Target, an O-acetyl-ADP-ribose deacetylase 1-like protein from Endopterygota: MSNKELDFDKYLDQLRRTSISSEDRKIKEVFGDLFACPDEYSLAHCVAEDLSMGKGIAKAFKSKFKEVESLKGQRRKAGGVATLEVGDKRFIYYLVTKKESTAKPTYSSLHKSITGMKEHMVENDIKKLAMPRIGCGLDRLEWRDVSLILEDIFKDVTCDIVVYNNREFENKKSDKPNQKKGKKDNKSKKR

Starting binder, a 64-residue minibinder: NLLGLTELEAIRIVQALDDSLFKGLLQMREDDGDMTDEEFDEDEDEIDEIMGKIYKAMADYYNQ

In silico complex, binder last:
Amino acid sequence: MSNKELDFDKYLDQLRRTSISSEDRKIKEVFGDLFACPDEYSLAHCVAEDLSMGKGIAKAFKSKFKEVESLKGQRRKAGGVATLEVGDKRFIYYLVTKKESTAKPTYSSLHKSITGMKEHMVENDIKKLAMPRIGCGLDRLEWRDVSLILEDIFKDVTCDIVVYNNREFENKKSDKPNQKKGKKDNKSKKR
Amino acid sequence: NLLGLTELEAIRIVQALDDSLFKGLLQMREDDGDMTDEEFDEDEDEIDEIMGKIYKAMADYYNQ
């Protein structure tokens, strides 16, 4: 077995060269509210290491499932995954993809987090997973590439994976507090 | 009824429109010091409202 570390740019280039029609994709994409999916589906979303979950869909996950102290106790770093059991064979996967909430994930950290999730699913016989378009929007990863990674990681796994497309998940609305100081930006381009 | 589009085709179109509108707004703010935070928020809210209606209509149509 090769012990060479993945050259991630080369890995992605190889995935992009592999032609796969939408009909052959394992992952199903739908319109709808992720939180209205059937209860037998485990859920996944991306977070930073500090688990602040202050923006976007992460706010909804924090509100619905809480348990932030338990998740922090797992001490996952970027490339890891924190888990929360919420029912019989039902988990919430917190893909830790970046160090700070203001940082951007890398494809490599996302790949590692998704791989950890897949391993946990196999170990726990979890076969139904739902998620938003992870890593996209303000995180600036391209869904084409993220979906290729997902297809590759799960290619040899028997599972039902659904990606939910909802306006809130696609463009993270800036939820700025009242900001008055330093907001005379109609003059300076530098700031 | 929706121009013969599969759900996946509709998703691709709606996402492309949404991304394009939002990226356009971000570019306009970066290019121009005339846009206040209030003007940006108003434009963002308008995009959110329009796209919210579209996403809801698509979900209602395809999830029957």

The site centered on the target's Glu29–Phe31 strand and on Asn165–Arg167, with Arg133 alongside. The binder's two helices surrounded target Phe31 with Ala10, Ile11, Val14, Tyr55, Met58, Ala59 and Tyr62, while binder Asp18 and Asp48 paired with target Arg167. All structures and binding effects described here were computed, not observed in experiments. Each mutant was made from, and compared with, the best binder so far, called the reference.

## Mutant 1

With Gln15Arg, Asp18Leu and Ala59Ile, predicted recognition of the target was far poorer. In the first helix, Gln15 had hydrogen-bonded to target Arg133 and Asn165, and Asp18 had formed a salt bridge with target Arg167. In the second, Ala59 had rested on target Phe31. The mutant could not be placed reliably, so its contacts were unknown. Adding a positive charge and removing a negative one beside these arginines was a plausible cause.

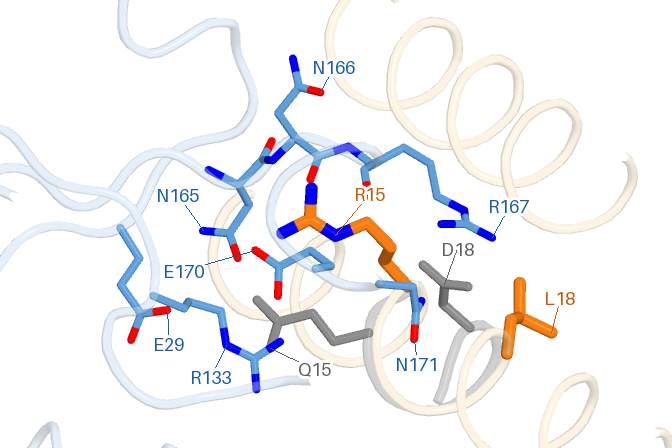
Gln15Arg and Asp18Leu laid onto the earlier pose near target Arg133, Asn165 and Arg167, with old side chains gray, new ones orange and target residues blue. Dashes in these pictures mark polar contacts in a single prediction; the discussion ignores those that don't recur across predictions.

## Mutant 2

Leu8Phe, Asp19Tyr and Asp32Glu gave what was likely a poorer binder than the reference. Leu8, in the first helix, had lain against target Glu29, whereas the phenylalanine only grazed it and target Arg25. Binder position 19 traded a marginal contact with target Arg133 for one with Glu142, and loop position 32 made no lasting contact in either form. The aromatic rings apparently found little to bury against, and a new salt bridge from binder Glu44 to target Lys173 did not compensate.

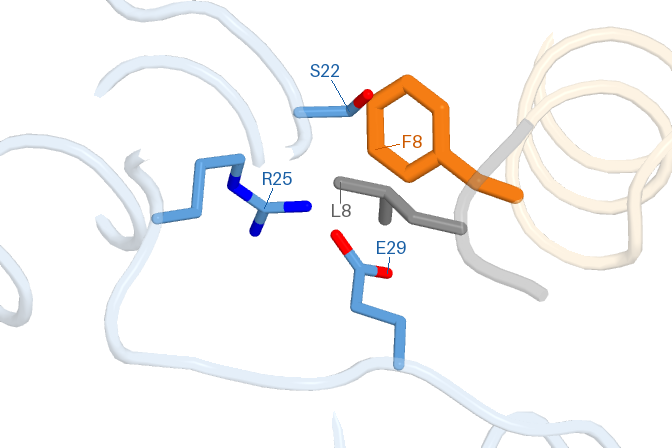
Leu8Phe with target Ser22, Arg25 and Glu29.

## Mutant 3

The Gly52Arg mutant's predicted affinity was about unchanged. Gly52, in the second helix, had hardly reached target Arg167, while the arginine lay against both Arg167 and Glu168. The pose shifted, and binder Asp19 paired with target Lys172. The extra contact may have been offset by putting positive charge beside an arginine. The starting design remained the reference.

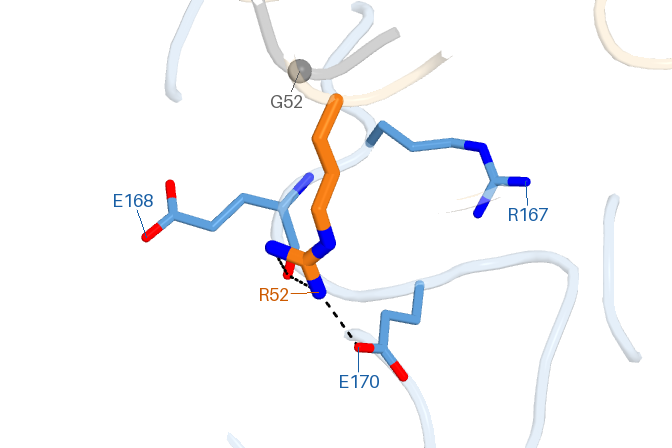
Gly52Arg with target Arg167, Glu168 and Glu170.

## Mutant 4

Following Asp18Glu, Asp48Tyr and Gly52Ala, the complex was predicted to be more stable. Asp18 had paired with target Arg167, and the longer glutamate reached Arg133 as well. In the second helix, Tyr48 gave up the aspartate's salt bridges to target Arg167 and Lys173 and instead lay against Arg167 and Phe169. Ala52 also met target Phe169, as did binder Asp45 and Glu49 in the shifted pose, though Asp45 lost its own bridge to Lys173.

Better charge pairing and burial of the target's phenylalanine could both have helped, but no single mutation could be credited. All three were carried forward.

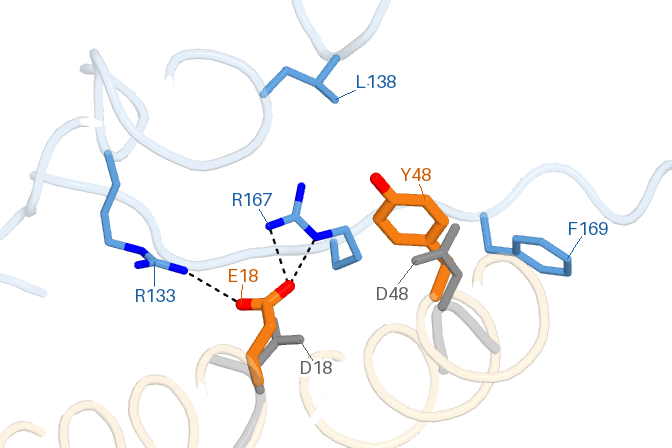
Asp18Glu and Asp48Tyr with target Arg133, Leu138, Arg167 and Phe169, the old binder laid onto the new pose.

## Mutant 5

Phe22Leu improved predicted binding relative to the reference. Phe22, in the first helix, had made no persistent contact, whereas the leucine settled against the target's Gly137–Leu138 loop. The pose shifted, bringing binder Leu26 onto target Arg140 and taking Tyr48 off target Phe169. A glycine leaves the backbone exposed, and a compact aliphatic side chain probably fitted that surface more easily than a rigid ring. This mutant became the reference.

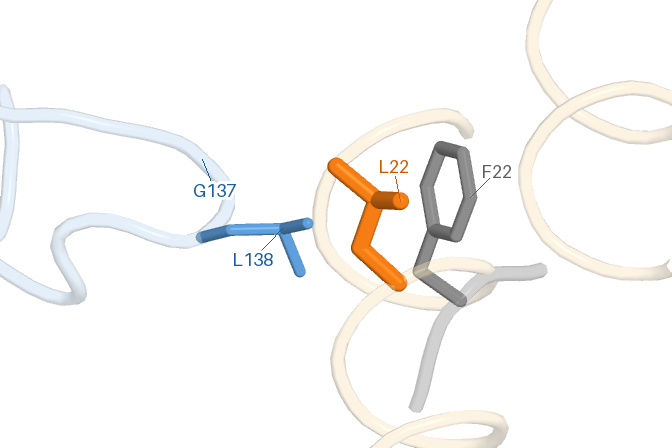
Phe22Leu with target Gly137 and Leu138.

## Mutant 6

In the Asp43Tyr mutant, modelled recognition of the target was essentially intact. Neither side chain at this second-helix position engaged the target consistently, which presumably explained the indifference to so large a chemical change. Binder Gln15 lost a hydrogen bond to target Glu29 without evident cost. The mutation was not kept.

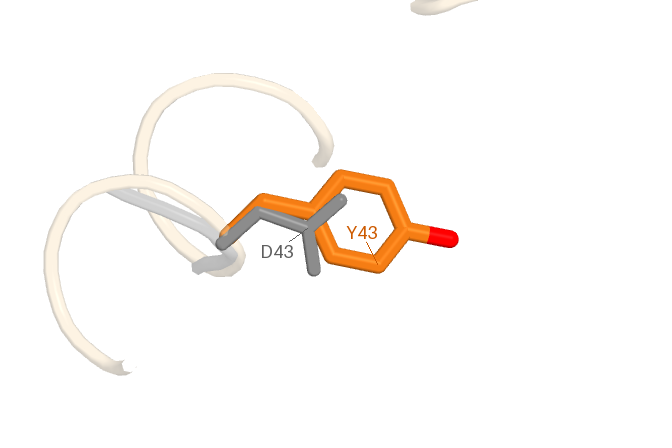
Asp43Tyr, the old binder laid onto the new pose, with no target residue close enough to be drawn.

## Mutant 7

Ile11Val, Leu22Phe and Tyr48Asp likely made a poorer binder. Val11, in the first helix, kept the isoleucine's contacts with target Glu29, Val30, Phe31 and Asn165. The other mutations restored starting residues: Phe22 left the target's Gly137–Leu138 loop for Phe169, and Asp48 paired with target Arg167 where the tyrosine had lain against it.

In the shifted pose, binder Glu18 lost its salt bridge to target Arg167 and hydrogen-bonded to the backbone of Glu168, close to that residue's like charge. Binder Leu26 also left target Arg140. These rearrangements seemed a likelier cause than the smaller valine.

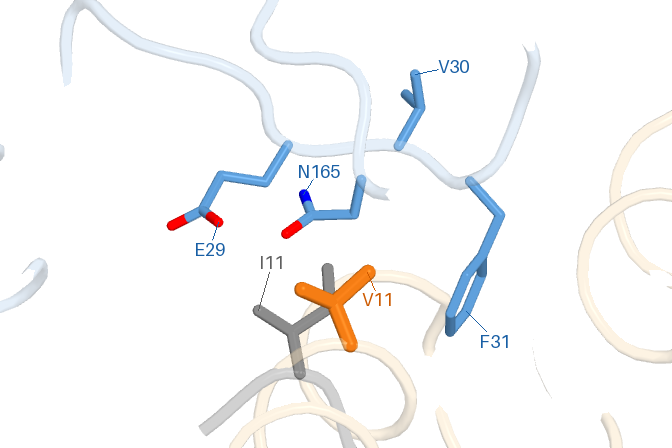
Ile11Val with target Glu29, Val30, Phe31 and Asn165.

## Mutant 8

With Leu26Trp, Met51Glu and Tyr55Leu, predicted affinity fell sharply. Trp26, in the first helix, kept the contact with target Arg140 but lost Leu138. In the second helix, Glu51 lay against target Arg167 as the methionine had and added salt bridges to it and Arg133. Leu55 touched the same target residues as the tyrosine, Phe31 and Asn165–Arg167. The contacts did not explain so large a drop, although leucine may have filled the tyrosine's space less completely.

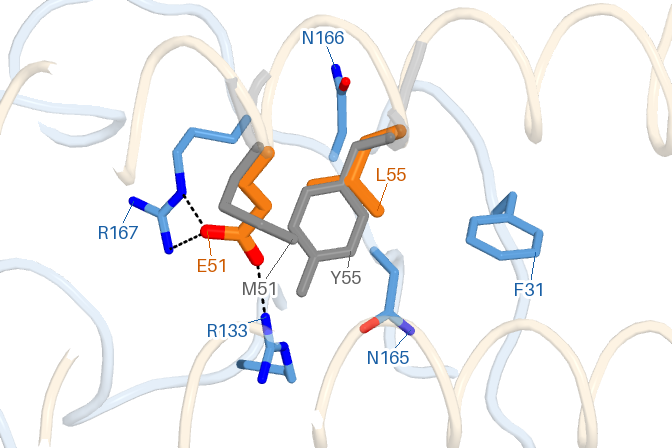
Tyr55Leu and Met51Glu with target Phe31, Arg133 and Asn165–Arg167, the old binder laid onto the new pose.

## Mutant 9

After Arg12Pro, Glu18Trp and Met58Tyr, the modelled complex was much less stable. Arg12 had paired with target Glu29, Glu18 with target Arg133 and Arg167, and Met58 had helped cover target Phe31. No trustworthy pose emerged. Proline could have distorted the first helix, tryptophan could not replace the acid's charge, and tyrosine may have crowded the cluster around the target's phenylalanine. Their effects could not be separated.

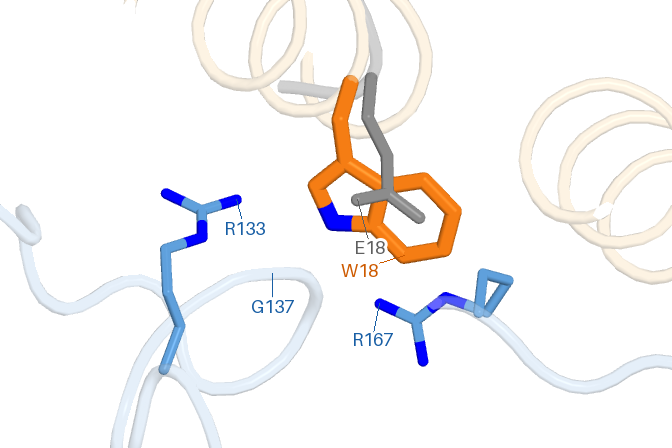
Glu18Trp laid onto the earlier pose near target Arg133, Gly137 and Arg167.

## Mutant 10

Together, Glu7Ser, Leu22Phe and Phe40Leu reduced predicted binding. Glu7, early in the first helix, had lain against target Val30 and Phe31 and hydrogen-bonded to the latter's backbone, while serine scarcely reached Phe31. Leu40, in the second helix, lost the phenylalanine's faint contact with target Leu138.

This time Phe22 did lie against target Gly137 and Leu138, so leucine's advantage there was probably one of fit rather than reach. The shortening at binder position 7 was the clearest structural loss, though it was not tested alone.

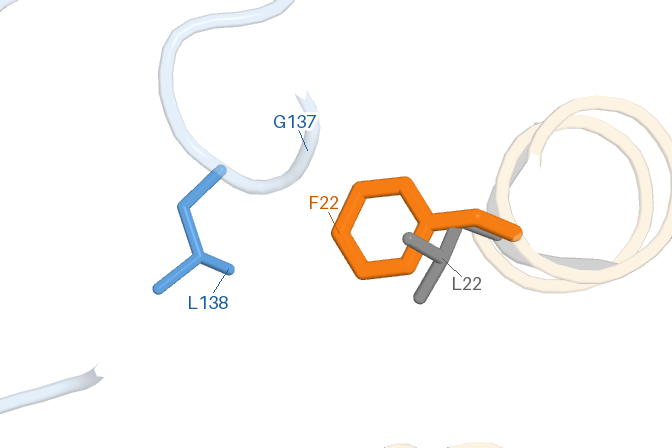
Leu22Phe with target Gly137 and Leu138.

## Mutant 11

With Gly33Pro, Asp43Tyr and Ala59Ile, predicted recognition of the target was better. Binder loop position 33 and helix position 43 had no lasting target contact before or after. Ala59 had touched only target Phe31, but isoleucine extended to Gly32 and Asn166. Binder Ala52 also picked up target Glu168 and Phe169.

Since Asp43Tyr alone had been neutral, fuller packing by Ile59 was an attractive explanation, though proline might also have stiffened the loop. Ala59Ile had appeared in the first mutant too, suggesting that the damage there came from its companions. All three mutations entered the reference.

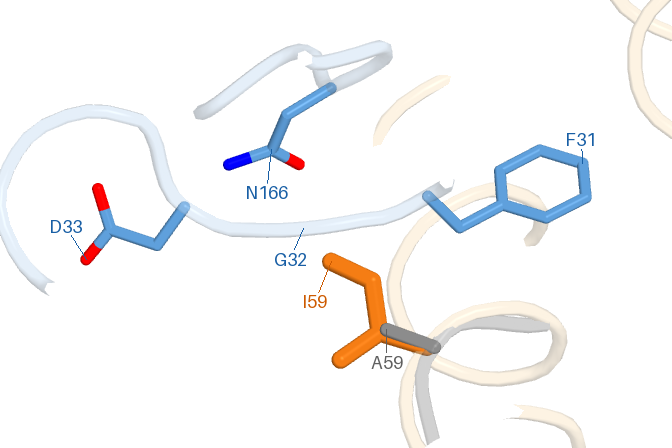
Ala59Ile with target Phe31, Gly32, Asp33 and Asn166.

## Mutant 12

Glu44Asp gave a binder expected to be poorer than the reference. Glu44, in the second helix, had paired with target Lys55 while lying against Leu138. Aspartate did neither and paired with target Lys172 instead, and binder Asp45, Glu49 and Ala52 all lost target Phe169. With the charge conserved, the glutamate's extra methylene appeared to matter for both reach and packing.

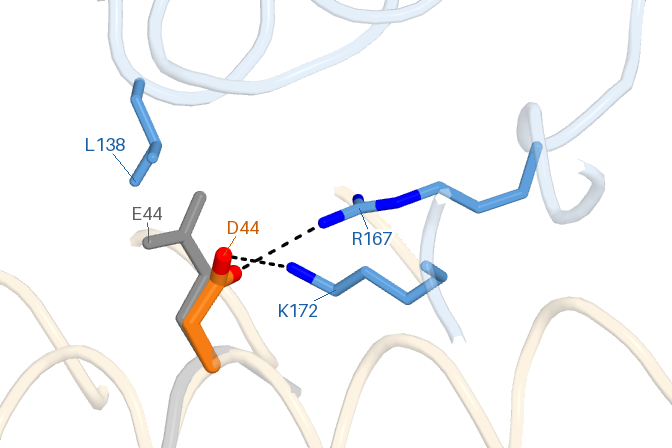
Glu44Asp with target Leu138, Arg167 and Lys172, the old binder laid onto the new pose.

## Mutant 13

With Glu44Val, Glu49Gln and Tyr62Ile, all in the second helix, computed affinity decreased greatly. Val44 kept target Leu138 but could not pair with Lys55. Gln49 left target Phe169 and only brushed Asn171 and Ser174, while Ile62 still touched target Phe31 as the tyrosine had. The pose shifted, moving binder Phe40, Asp45 and Tyr48 toward target Lys55, Lys59 and Gly56, respectively. Losing the two acids may have let the helix slip, but the smaller residue at position 62 could also have contributed.

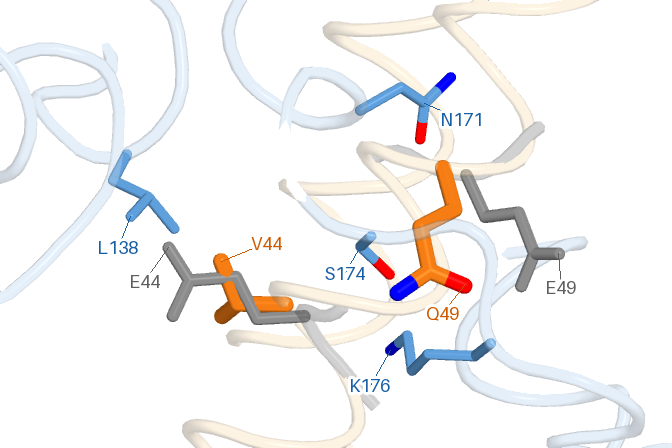
Glu44Val and Glu49Gln with target Leu138, Asn171, Ser174 and Lys176, the old binder laid onto the new pose.

## Mutant 14

Following Leu8Glu, Leu26Lys and Ile59Ser, the complex was predicted to be far less stable. Glu8 left target Glu29 and only grazed Arg25, Lys26 came away from target Leu138 and Arg140, and Ser59 retained only target Phe31. The pose moved, breaking the salt bridges from binder Arg12 to target Glu29 and from binder Asp19 to target Arg133. Each mutation replaced a hydrophobic contact with a polar group, and the new charges were probably repelled by the like charges of target Glu29 and Arg140.

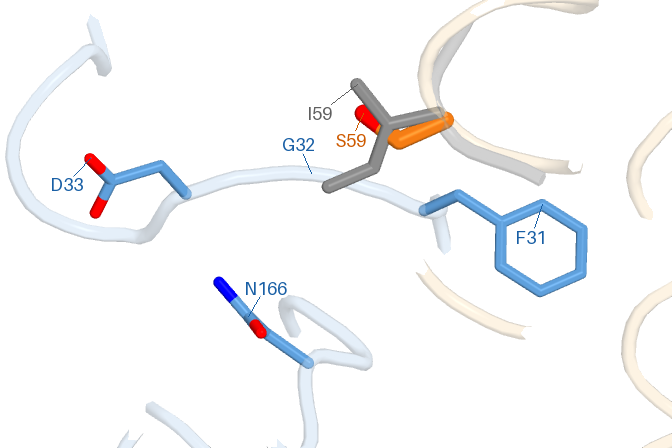
Ile59Ser with target Phe31, Gly32, Asp33 and Asn166.

## Mutant 15

Tyr55Asn on its own greatly reduced predicted binding. The tyrosine had spanned target Phe31 and Asn165–Arg167, whereas asparagine reached only Asn166. As the pose shifted, binder Glu7, Leu8 and Met51 lost their packing against target Val30, Glu29 and Arg167, respectively. The large ring evidently tied the two main parts of the site together, consistent with the poor result of the mutant containing Leu55.

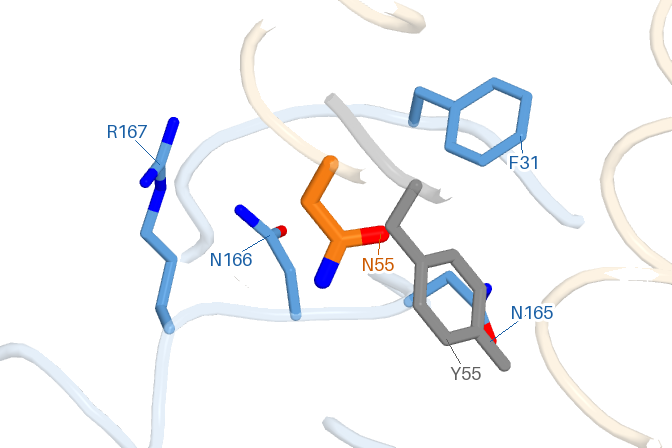
Tyr55Asn with target Phe31, Asn165, Asn166 and Arg167.

## The final design

The best design overall was mutant 11: NLLGLTELEAIRIVQALEDSLLKGLLQMREDDPDMTDEEFDEYEDEIYEIMAKIYKAMIDYYNQ

It carried Asp18Glu, Phe22Leu, Gly33Pro, Asp43Tyr, Asp48Tyr, Gly52Ala and Ala59Ile. It was predicted to bind far better than the starting design, with a confidently modelled interface.

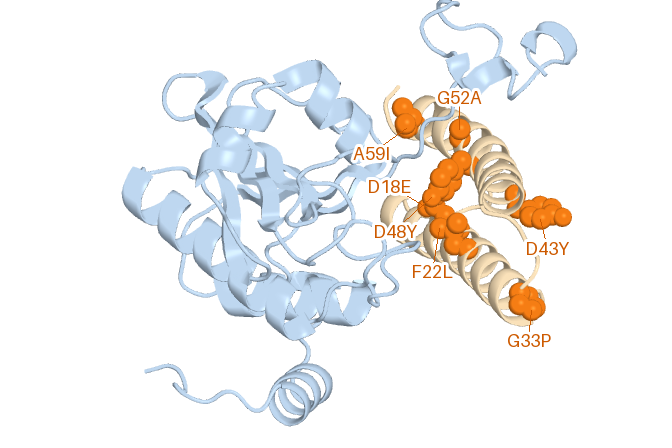
The final complex, with the target pale blue, the binder pale orange and side chains that differ from the start as orange spheres.

## What the target wanted

The predictions favored a hydrophobic enclosure around target Phe31, built from binder Ala10, Ile11, Val14, Met58, Ile59 and Tyr62, with Glu7 and Asn63 hydrogen-bonding to the target's backbone. A large aromatic residue at binder position 55 bridged this region to target Asn165–Arg167.

Facing the target's basic residues, they favored long acids: binder Glu18 for Arg133 and Arg167, and binder Glu44 for Lys55. The best design also placed Leu22 and Leu26 on the target's Gly137–Arg140 loop, Tyr48 on target Arg167 and Ala52 on target Phe169. Binder position 43 tolerated very different side chains.

The best-supported changes to avoid, each tested alone, were asparagine at binder position 55, aspartate at 44 and phenylalanine at 22. Combined mutants also argued against removing the acid at 18, shortening Glu7, putting proline in the first helix, or making positions 8, 26 and 59 polar.